The target is a bacterial guanine deaminase.

Target sequence: MRSDTEYLRLAVEIATESRASGNHPFGALLVGPEGDVLISSGNTYAQDRGVGHAEANVARAAAQQYDPTFLERCTMVTSVEPCCMCAGACYWAGIGTVVYGLSERRLAELTGDNPENLTLDLSCHQVFAAGRRHVAIRGPIPELEEEIVNDHKDFW

Starting nanobody, numbered sequentially along the chain: EVQLLESGGGEVQPGGSLRLSCAASGFTSSKAIMSWYRQAPGKQREWVSEILGYGIIDYAESVKGRFTISRDNAKNTLYLQMSSLRAEDTAVYYCAKGIIVSDPSPTRHWGQGTLVTVKP

This is the structural model for those sequences.
């Protein structure tokens, strides 16, 4: 079974590829209960604009492909802490665990006032705490912070 | 159009070896999540091994040390080298492409399967 850091490296590679294709530098995965990676997505801003978040794309695809009892045993691994929109998508899809690399607070320091990422001040921790279903959260993962930040420093 | 074509299955004695191939077309397999699954008679399909983008590899515990996943990027082909085969390895083996949401066809794709029979 791969560690959180090993899965996160793939999410970061997807984020880098997302940036290279003209989208925002974010990547996310759905990991099954056996440890297999079932779904991946980068950001799709070029096509979907502000709602084209990597996590929302993964959550939507997950809900289309799998029932909630299976997704409860699955993990979303994402390069950056999901915003409140993406947290809501994970919750409604029924995904049981979220792992993230870089915190939203650290991201906000990198993006500043860029109009493509005027973040909401409502953390995924607050969103999940308000829900009636438990969602486990792991992160930030400081081991990969430098790699994640590198995709953002010259972008915004 | 995404297509996955498995080959290399057959009958083998316990302790023997086989190499399965999965020829991929319609996408660049080196950037995809590529996996092997198997389904024994009367059982649910189970994950066997996976190779991620940039070469990160993992195996199910039941096959670790005996099976090796690899790919040949020039041939756009995924392999499963199986050794020290046991009766419990008898199954139809499937190649699979993970779902990439940004792809033109963002669904999980499966091959038709190749039968491996390990004689008792």

All structures and binding effects described here are computed predictions, not experimental measurements.

Problem: What does swapping S to Q at position 102, in the binder's CDR3, do?

Solution: Predicted binding is greatly improved, and this variant becomes the parent. S102 has no lasting contact with the target, whereas Q102 rests against target S41. The longer side chain probably reaches a surface that serine cannot.

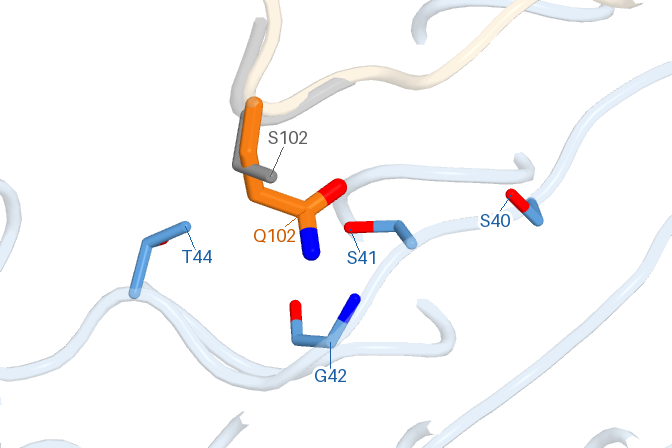
S to Q at position 102, with the old side chain gray, the new one orange, and target S40, S41, G42 and T44 blue. Only one of the repeated predictions is pictured each time, with dashes for its possible hydrogen bonds; the text follows the consensus of the predictions, so the two can differ.

Problem: How does I to R at position 99, also in CDR3, compare with the parent?

Solution: Predicted binding is greatly reduced. Both residues form backbone hydrogen bonds with target L38 and S40, but arginine trades isoleucine's packing against target I39 and Q65 for a hydrogen bond to Q64, and the binder shifts. A long, charged side chain seems a poor partner for the nonpolar I39.

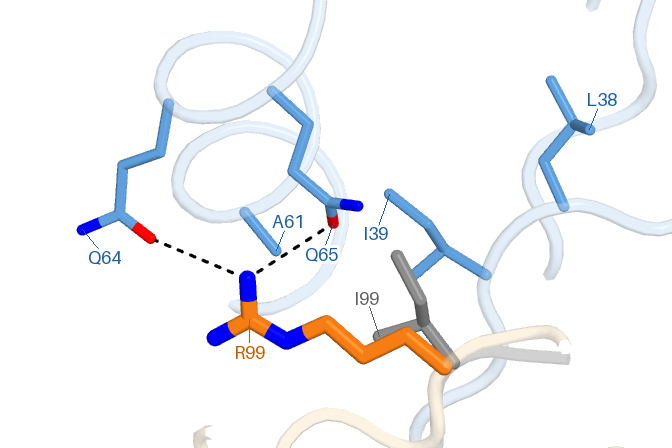
I to R at position 99, near target L38, I39, Q64 and Q65.

Problem: In CDR2, what follows from I to S at position 56?

Solution: Predicted binding improves greatly, making this the new parent. I56 only grazes target R2, E6 and R9, while S56 hydrogen bonds to R2. A small hydroxyl group apparently suits this charged patch better than a hydrocarbon does, even though binder L52 loses its contact with R2.

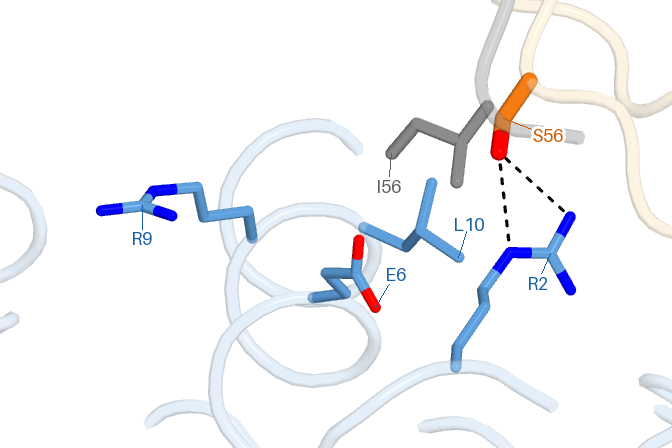
I to S at position 56, near target R2, E6, R9 and L10.

Problem: A variant combines S to V at position 29 in CDR1 with Y to S at position 54 in CDR2. How does it fare?

Solution: Predicted binding is improved, and both swaps pass into the parent. Position 29 makes no stable target contact in either form. Y54 lies against target E13, whereas S54 just brushes L10 and E13. These contacts do not explain the gain, and neither swap can be credited alone.

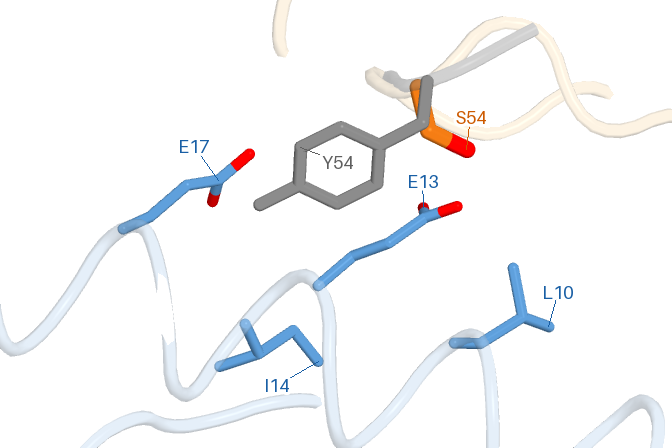
Y to S at position 54, near target L10, E13, I14 and E17.

Problem: What happens with D to G at position 58 in CDR2, plus I to V at position 99?

Solution: Predicted binding is essentially unchanged, so the parent stays. Glycine gives up aspartate's packing on target R2 and its hydrogen bond to that residue's backbone. V99 loses target Q65 but retains I39 and the backbone bonds to L38 and S40. A smaller branched hydrocarbon appears adequate at 99, and the D58 contacts look dispensable in this combination.

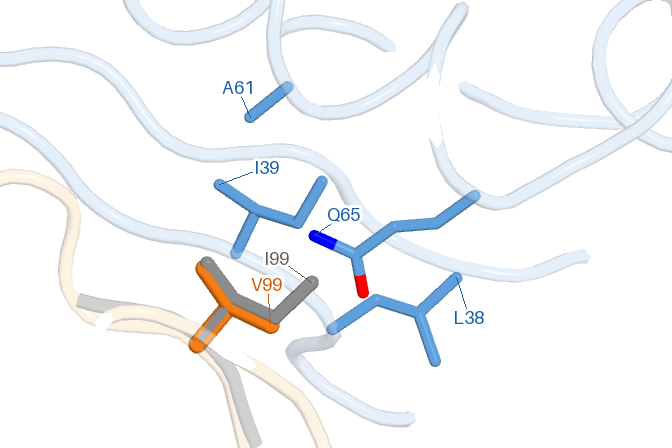
I to V at position 99, near target L38, I39, A61 and Q65.

Problem: What if the swaps are D to N at position 58 and I to Y at position 99?

Solution: This pair greatly reduces predicted binding. The binder shifts, and N58 hydrogen bonds to target E13 instead of R2. Y99 touches target I39 and A61 and still bonds to S40, but loses the backbone bond to L38. Binder I33 also leaves target V37 and I39. The ring may be too bulky for the original fit, although the two swaps cannot be separated.

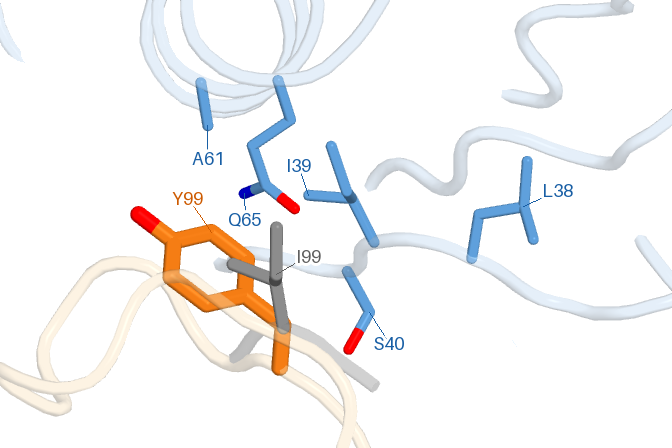
I to Y at position 99, near target L38, I39, S40 and A61.

Problem: How does S to R at position 54 affect the design?

Solution: Predicted binding is about the same, and the parent keeps serine. Where S54 hardly reaches the target, R54 lies against target E13 and forms salt bridges with E13 and E17. The cost of ordering a flexible side chain and stripping water from the charges may cancel their attraction.

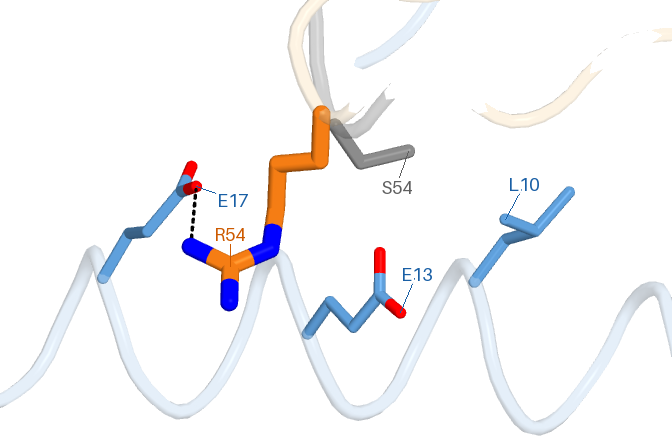
S to R at position 54, near target L10, E13 and E17.

Problem: What comes of E to D at position 50 with S to A at position 54, both in CDR2?

Solution: Predicted binding is effectively unchanged, and neither swap is kept. The shorter D50 no longer packs against target D36 and V37, yet preserves the salt bridge to R2 and the hydrogen bond to the V37 backbone. A54 only skims target E13. The polar contacts are probably what matters most at position 50.

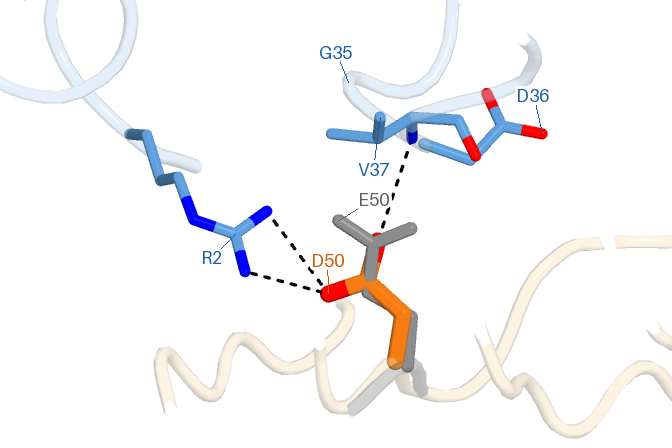
E to D at position 50, near target R2, D36 and V37.

Problem: In CDR1, what is the effect of I to E at position 33?

Solution: Predicted binding is greatly reduced. I33 sits against target V37 and I39, while the glutamate variant has no reliably predicted placement. A likely reason is that these hydrocarbon side chains offer a carboxylate nothing to replace the water it would lose.

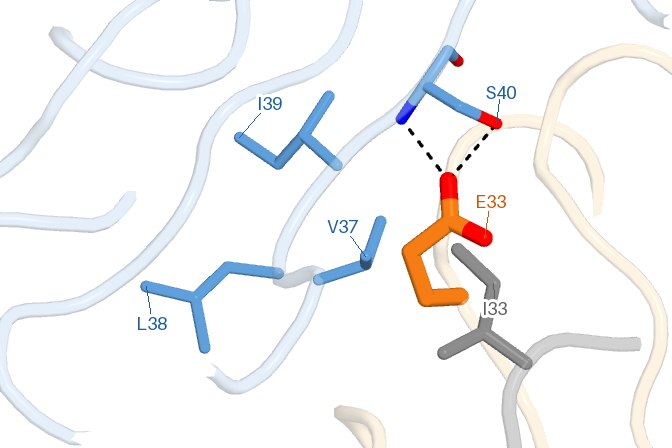
I to E at position 33, near target V37, L38, I39 and S40.

Problem: How does a variant with I to L at position 33 and D to Y at position 58 fare?

Solution: Its predicted binding is reduced. L33 holds on to target V37 but loses I39, and Y58 lies against target R2 without aspartate's hydrogen bond. Binder S56 also loses its bond to R2, and binder L52 its contact with V37. Either leucine's different branching or tyrosine's bulk could be responsible.

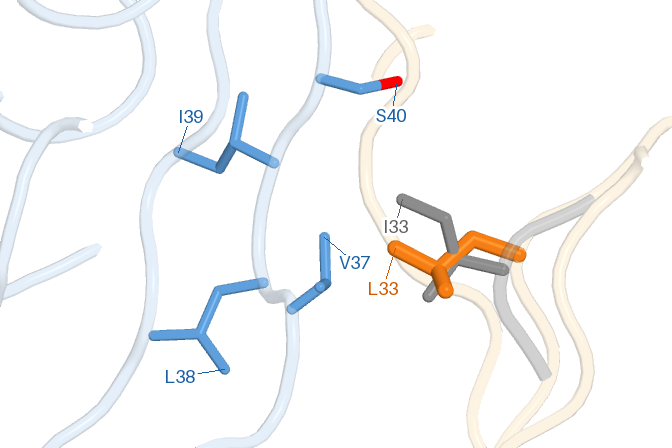
I to L at position 33, near target V37 and I39.

Problem: What does L to H at position 52, in CDR2, do?

Solution: The swap reduces predicted binding. L52 spans target L10 and V37, whereas H52 meets only L10, and binder I33 loses target I39. New hydrogen bonds from binder S54 and S56, to target E13 and R2 respectively, do not compensate. The more polar ring seems to cover this hydrophobic patch less well.

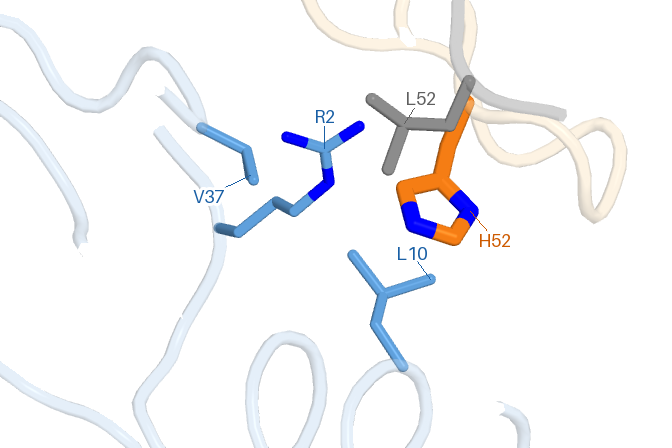
L to H at position 52, near target R2, L10 and V37.

Problem: What results from S to R at position 54 together with V to E at position 101 in CDR3?

Solution: Predicted binding is sharply reduced, and no dependable bound arrangement emerges. In the parent, S54 has little contact, while V101 pairs its backbone with target S40 and nestles against S41 and N57. Since R54 alone is neutral, the likely cause is the longer, charged side chain at 101.

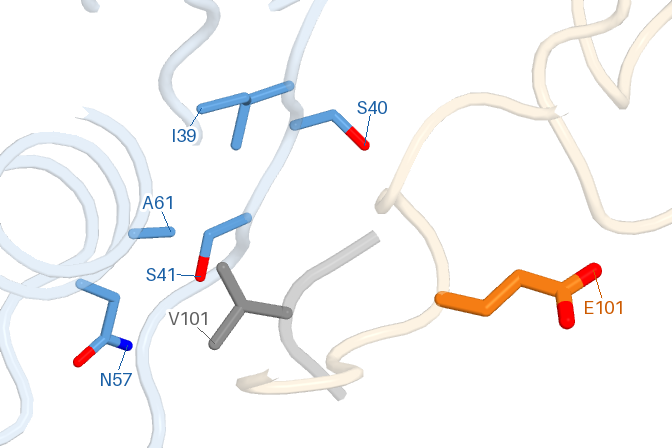
V to E at position 101, laid onto the parent's pose, near target S40, S41 and N57.

Problem: How do L to W at position 52 and S to F at position 54 perform together?

Solution: Predicted binding is reduced. W52 keeps target L10 and V37 and adds I14, while F54 packs against L10 and E13, which serine only brushes. However, binder I33 loses target V37 and I39, and binder E50 loses target D36. The two rings may gain local contact at the expense of neighboring packing.

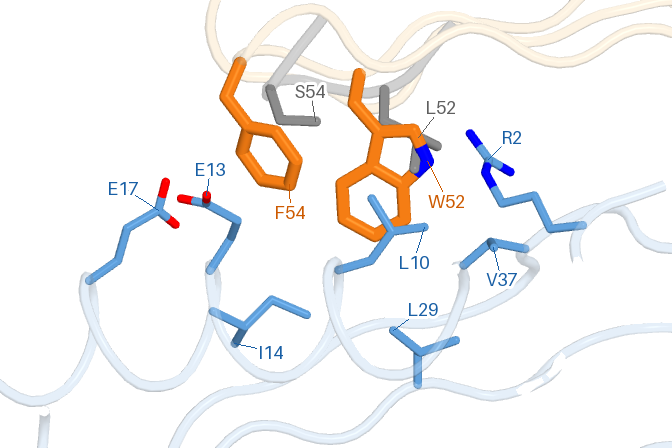
L to W at position 52 and S to F at position 54, near target L10, E13, I14 and V37.

Problem: What happens when S to R at position 54 accompanies Q to T at position 102?

Solution: Predicted binding is roughly unchanged, and the parent stands. R54 again forms salt bridges with target E13 and E17. T102 only grazes target S41 and T44, giving up glutamine's packing on S41. Threonine may be adequate here, or a small loss may be offset by the arginine.

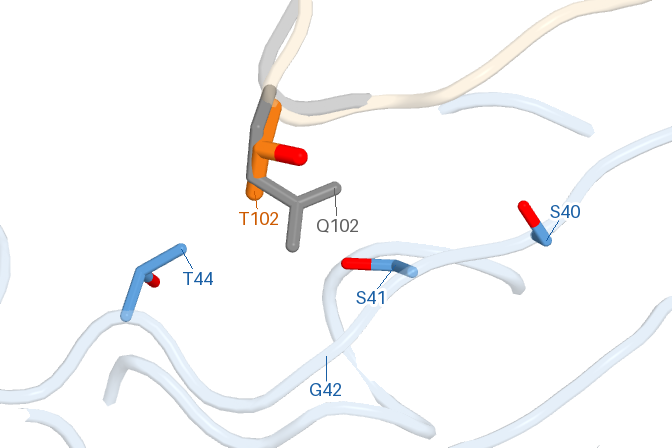
Q to T at position 102, near target S40, S41, G42 and T44.

Problem: What is the effect of E to Y at position 50?

Solution: Predicted binding is greatly reduced, and the variant cannot be placed on the target with confidence. Tyrosine cannot reproduce glutamate's salt bridge to target R2, and its ring may also crowd target D36 and V37.

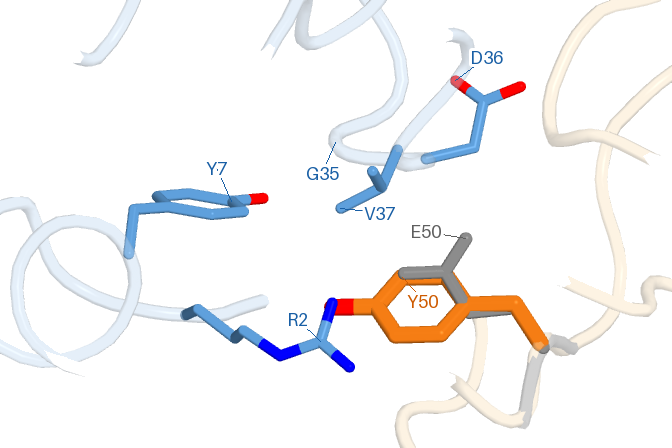
E to Y at position 50, laid onto the parent's pose, near target R2, Y7, D36 and V37.

Problem: How does E to L at position 50 fare alongside R to S at position 108 in CDR3?

Solution: There is a large reduction in predicted binding, with no trustworthy model of the complex. Leucine's side chain can form neither the salt bridge to target R2 nor the hydrogen bond to V37. R108 only lightly touches target L38, Q65 and Y66 in the parent. Losing the acid is a plausible cause, but either swap may contribute.

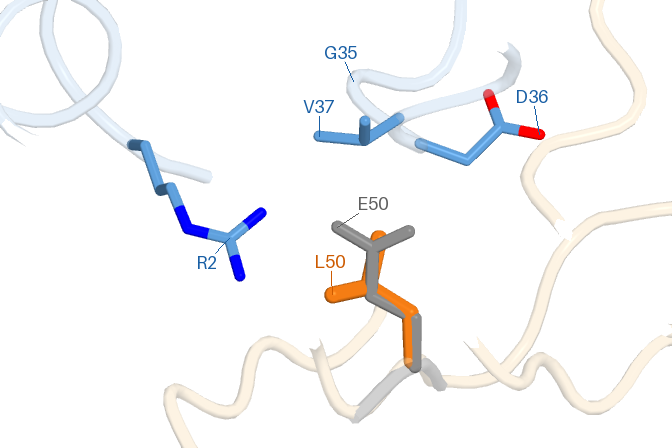
E to L at position 50, laid onto the parent's pose, near target R2, D36 and V37.

Problem: What follows from V to S at position 101?

Solution: Predicted binding is greatly reduced, leaving the binder's position uncertain. Serine could in principle keep the backbone bond to target S40, so the loss points to valine's side chain. Its branched, nonpolar shape fits against target S41 and N57 and may also steady the extended backbone needed for pairing.

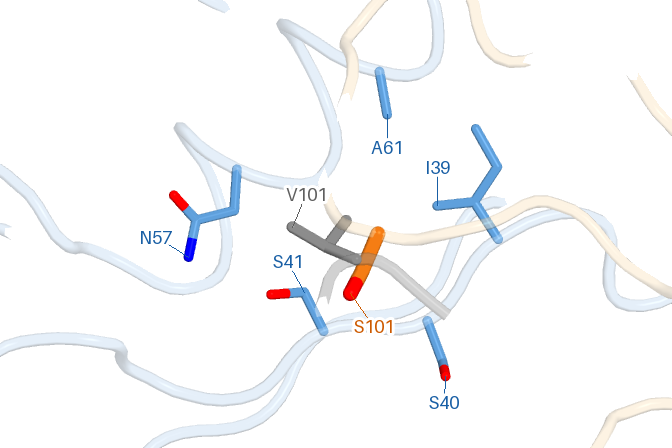
V to S at position 101, laid onto the parent's pose, near target S40, S41 and N57.

Problem: What does R to H at position 108 do?

Solution: It greatly reduces predicted binding. R108 skims target L38, Q65 and Y66, and H108 skims only L38. Such faint contacts do not explain so large a drop. Arginine's charge or an influence on CDR3 shape may matter, which could also apply to the earlier serine swap here.

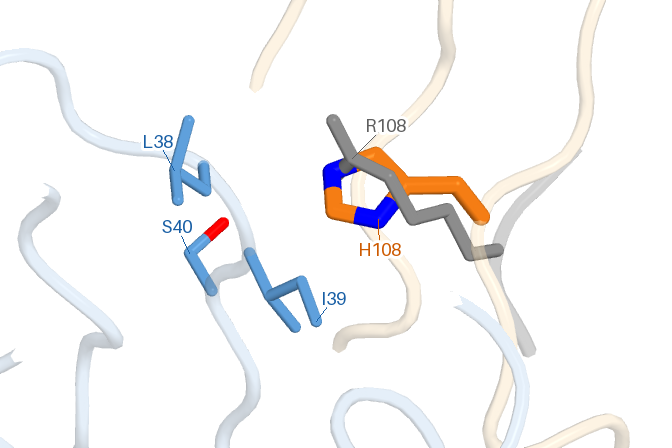
R to H at position 108, with the parent laid onto the variant's pose, near target L38, I39 and S40.

The best design overall carries V29, S54, S56 and Q102. Its predicted binding is greatly improved over the start, and its interface is modelled with confidence.

Final sequence: EVQLLESGGGEVQPGGSLRLSCAASGFTVSKAIMSWYRQAPGKQREWVSEILGSGSIDYAESVKGRFTISRDNAKNTLYLQMSSLRAEDTAVYYCAKGIIVQDPSPTRHWGQGTLVTVKP

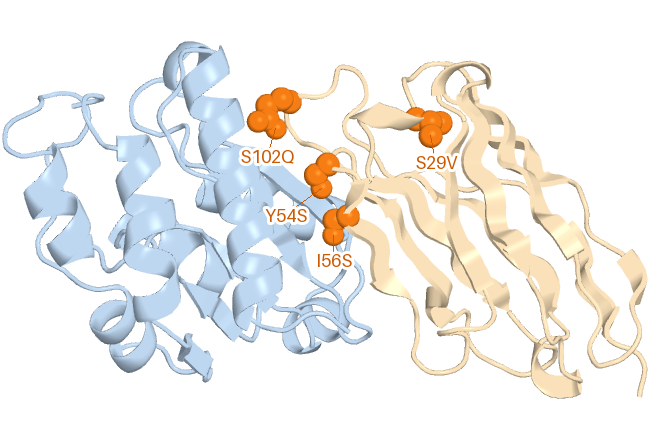
The final complex, with the target pale blue, the binder pale orange, and side chains that differ from the start as orange spheres.

The predictions favor a binder whose CDR3 backbone pairs with the target strand at L38 and S40. That calls for branched, nonpolar side chains: isoleucine or valine at binder position 99 and valine at 101. Glutamine at 102 extends the contact along target S41 and is favored over serine. Binder I33 and L52 cover the hydrophobic surface formed by target L10, V37 and I39.

Around target R2, the predictions favor an acid at binder position 50, either glutamate or aspartate, and a small hydrogen-bonding serine at 56. Binder framework residues Y37 and W47 meet the target loop at E34 and D36, though no variant tests them. Position 54 accepts serine, alanine or arginine, with no evident reward for added salt bridges.

The changes to avoid are a charge at 33, 99 or 101, serine at 101, histidine at 52 and loss of the acid at 50. Variants that introduce large rings at 52 and 54, at 58 or at 99 also have weaker predicted binding, although each involves a pair of swaps. Binder R108 is best retained despite its slight contact with the target.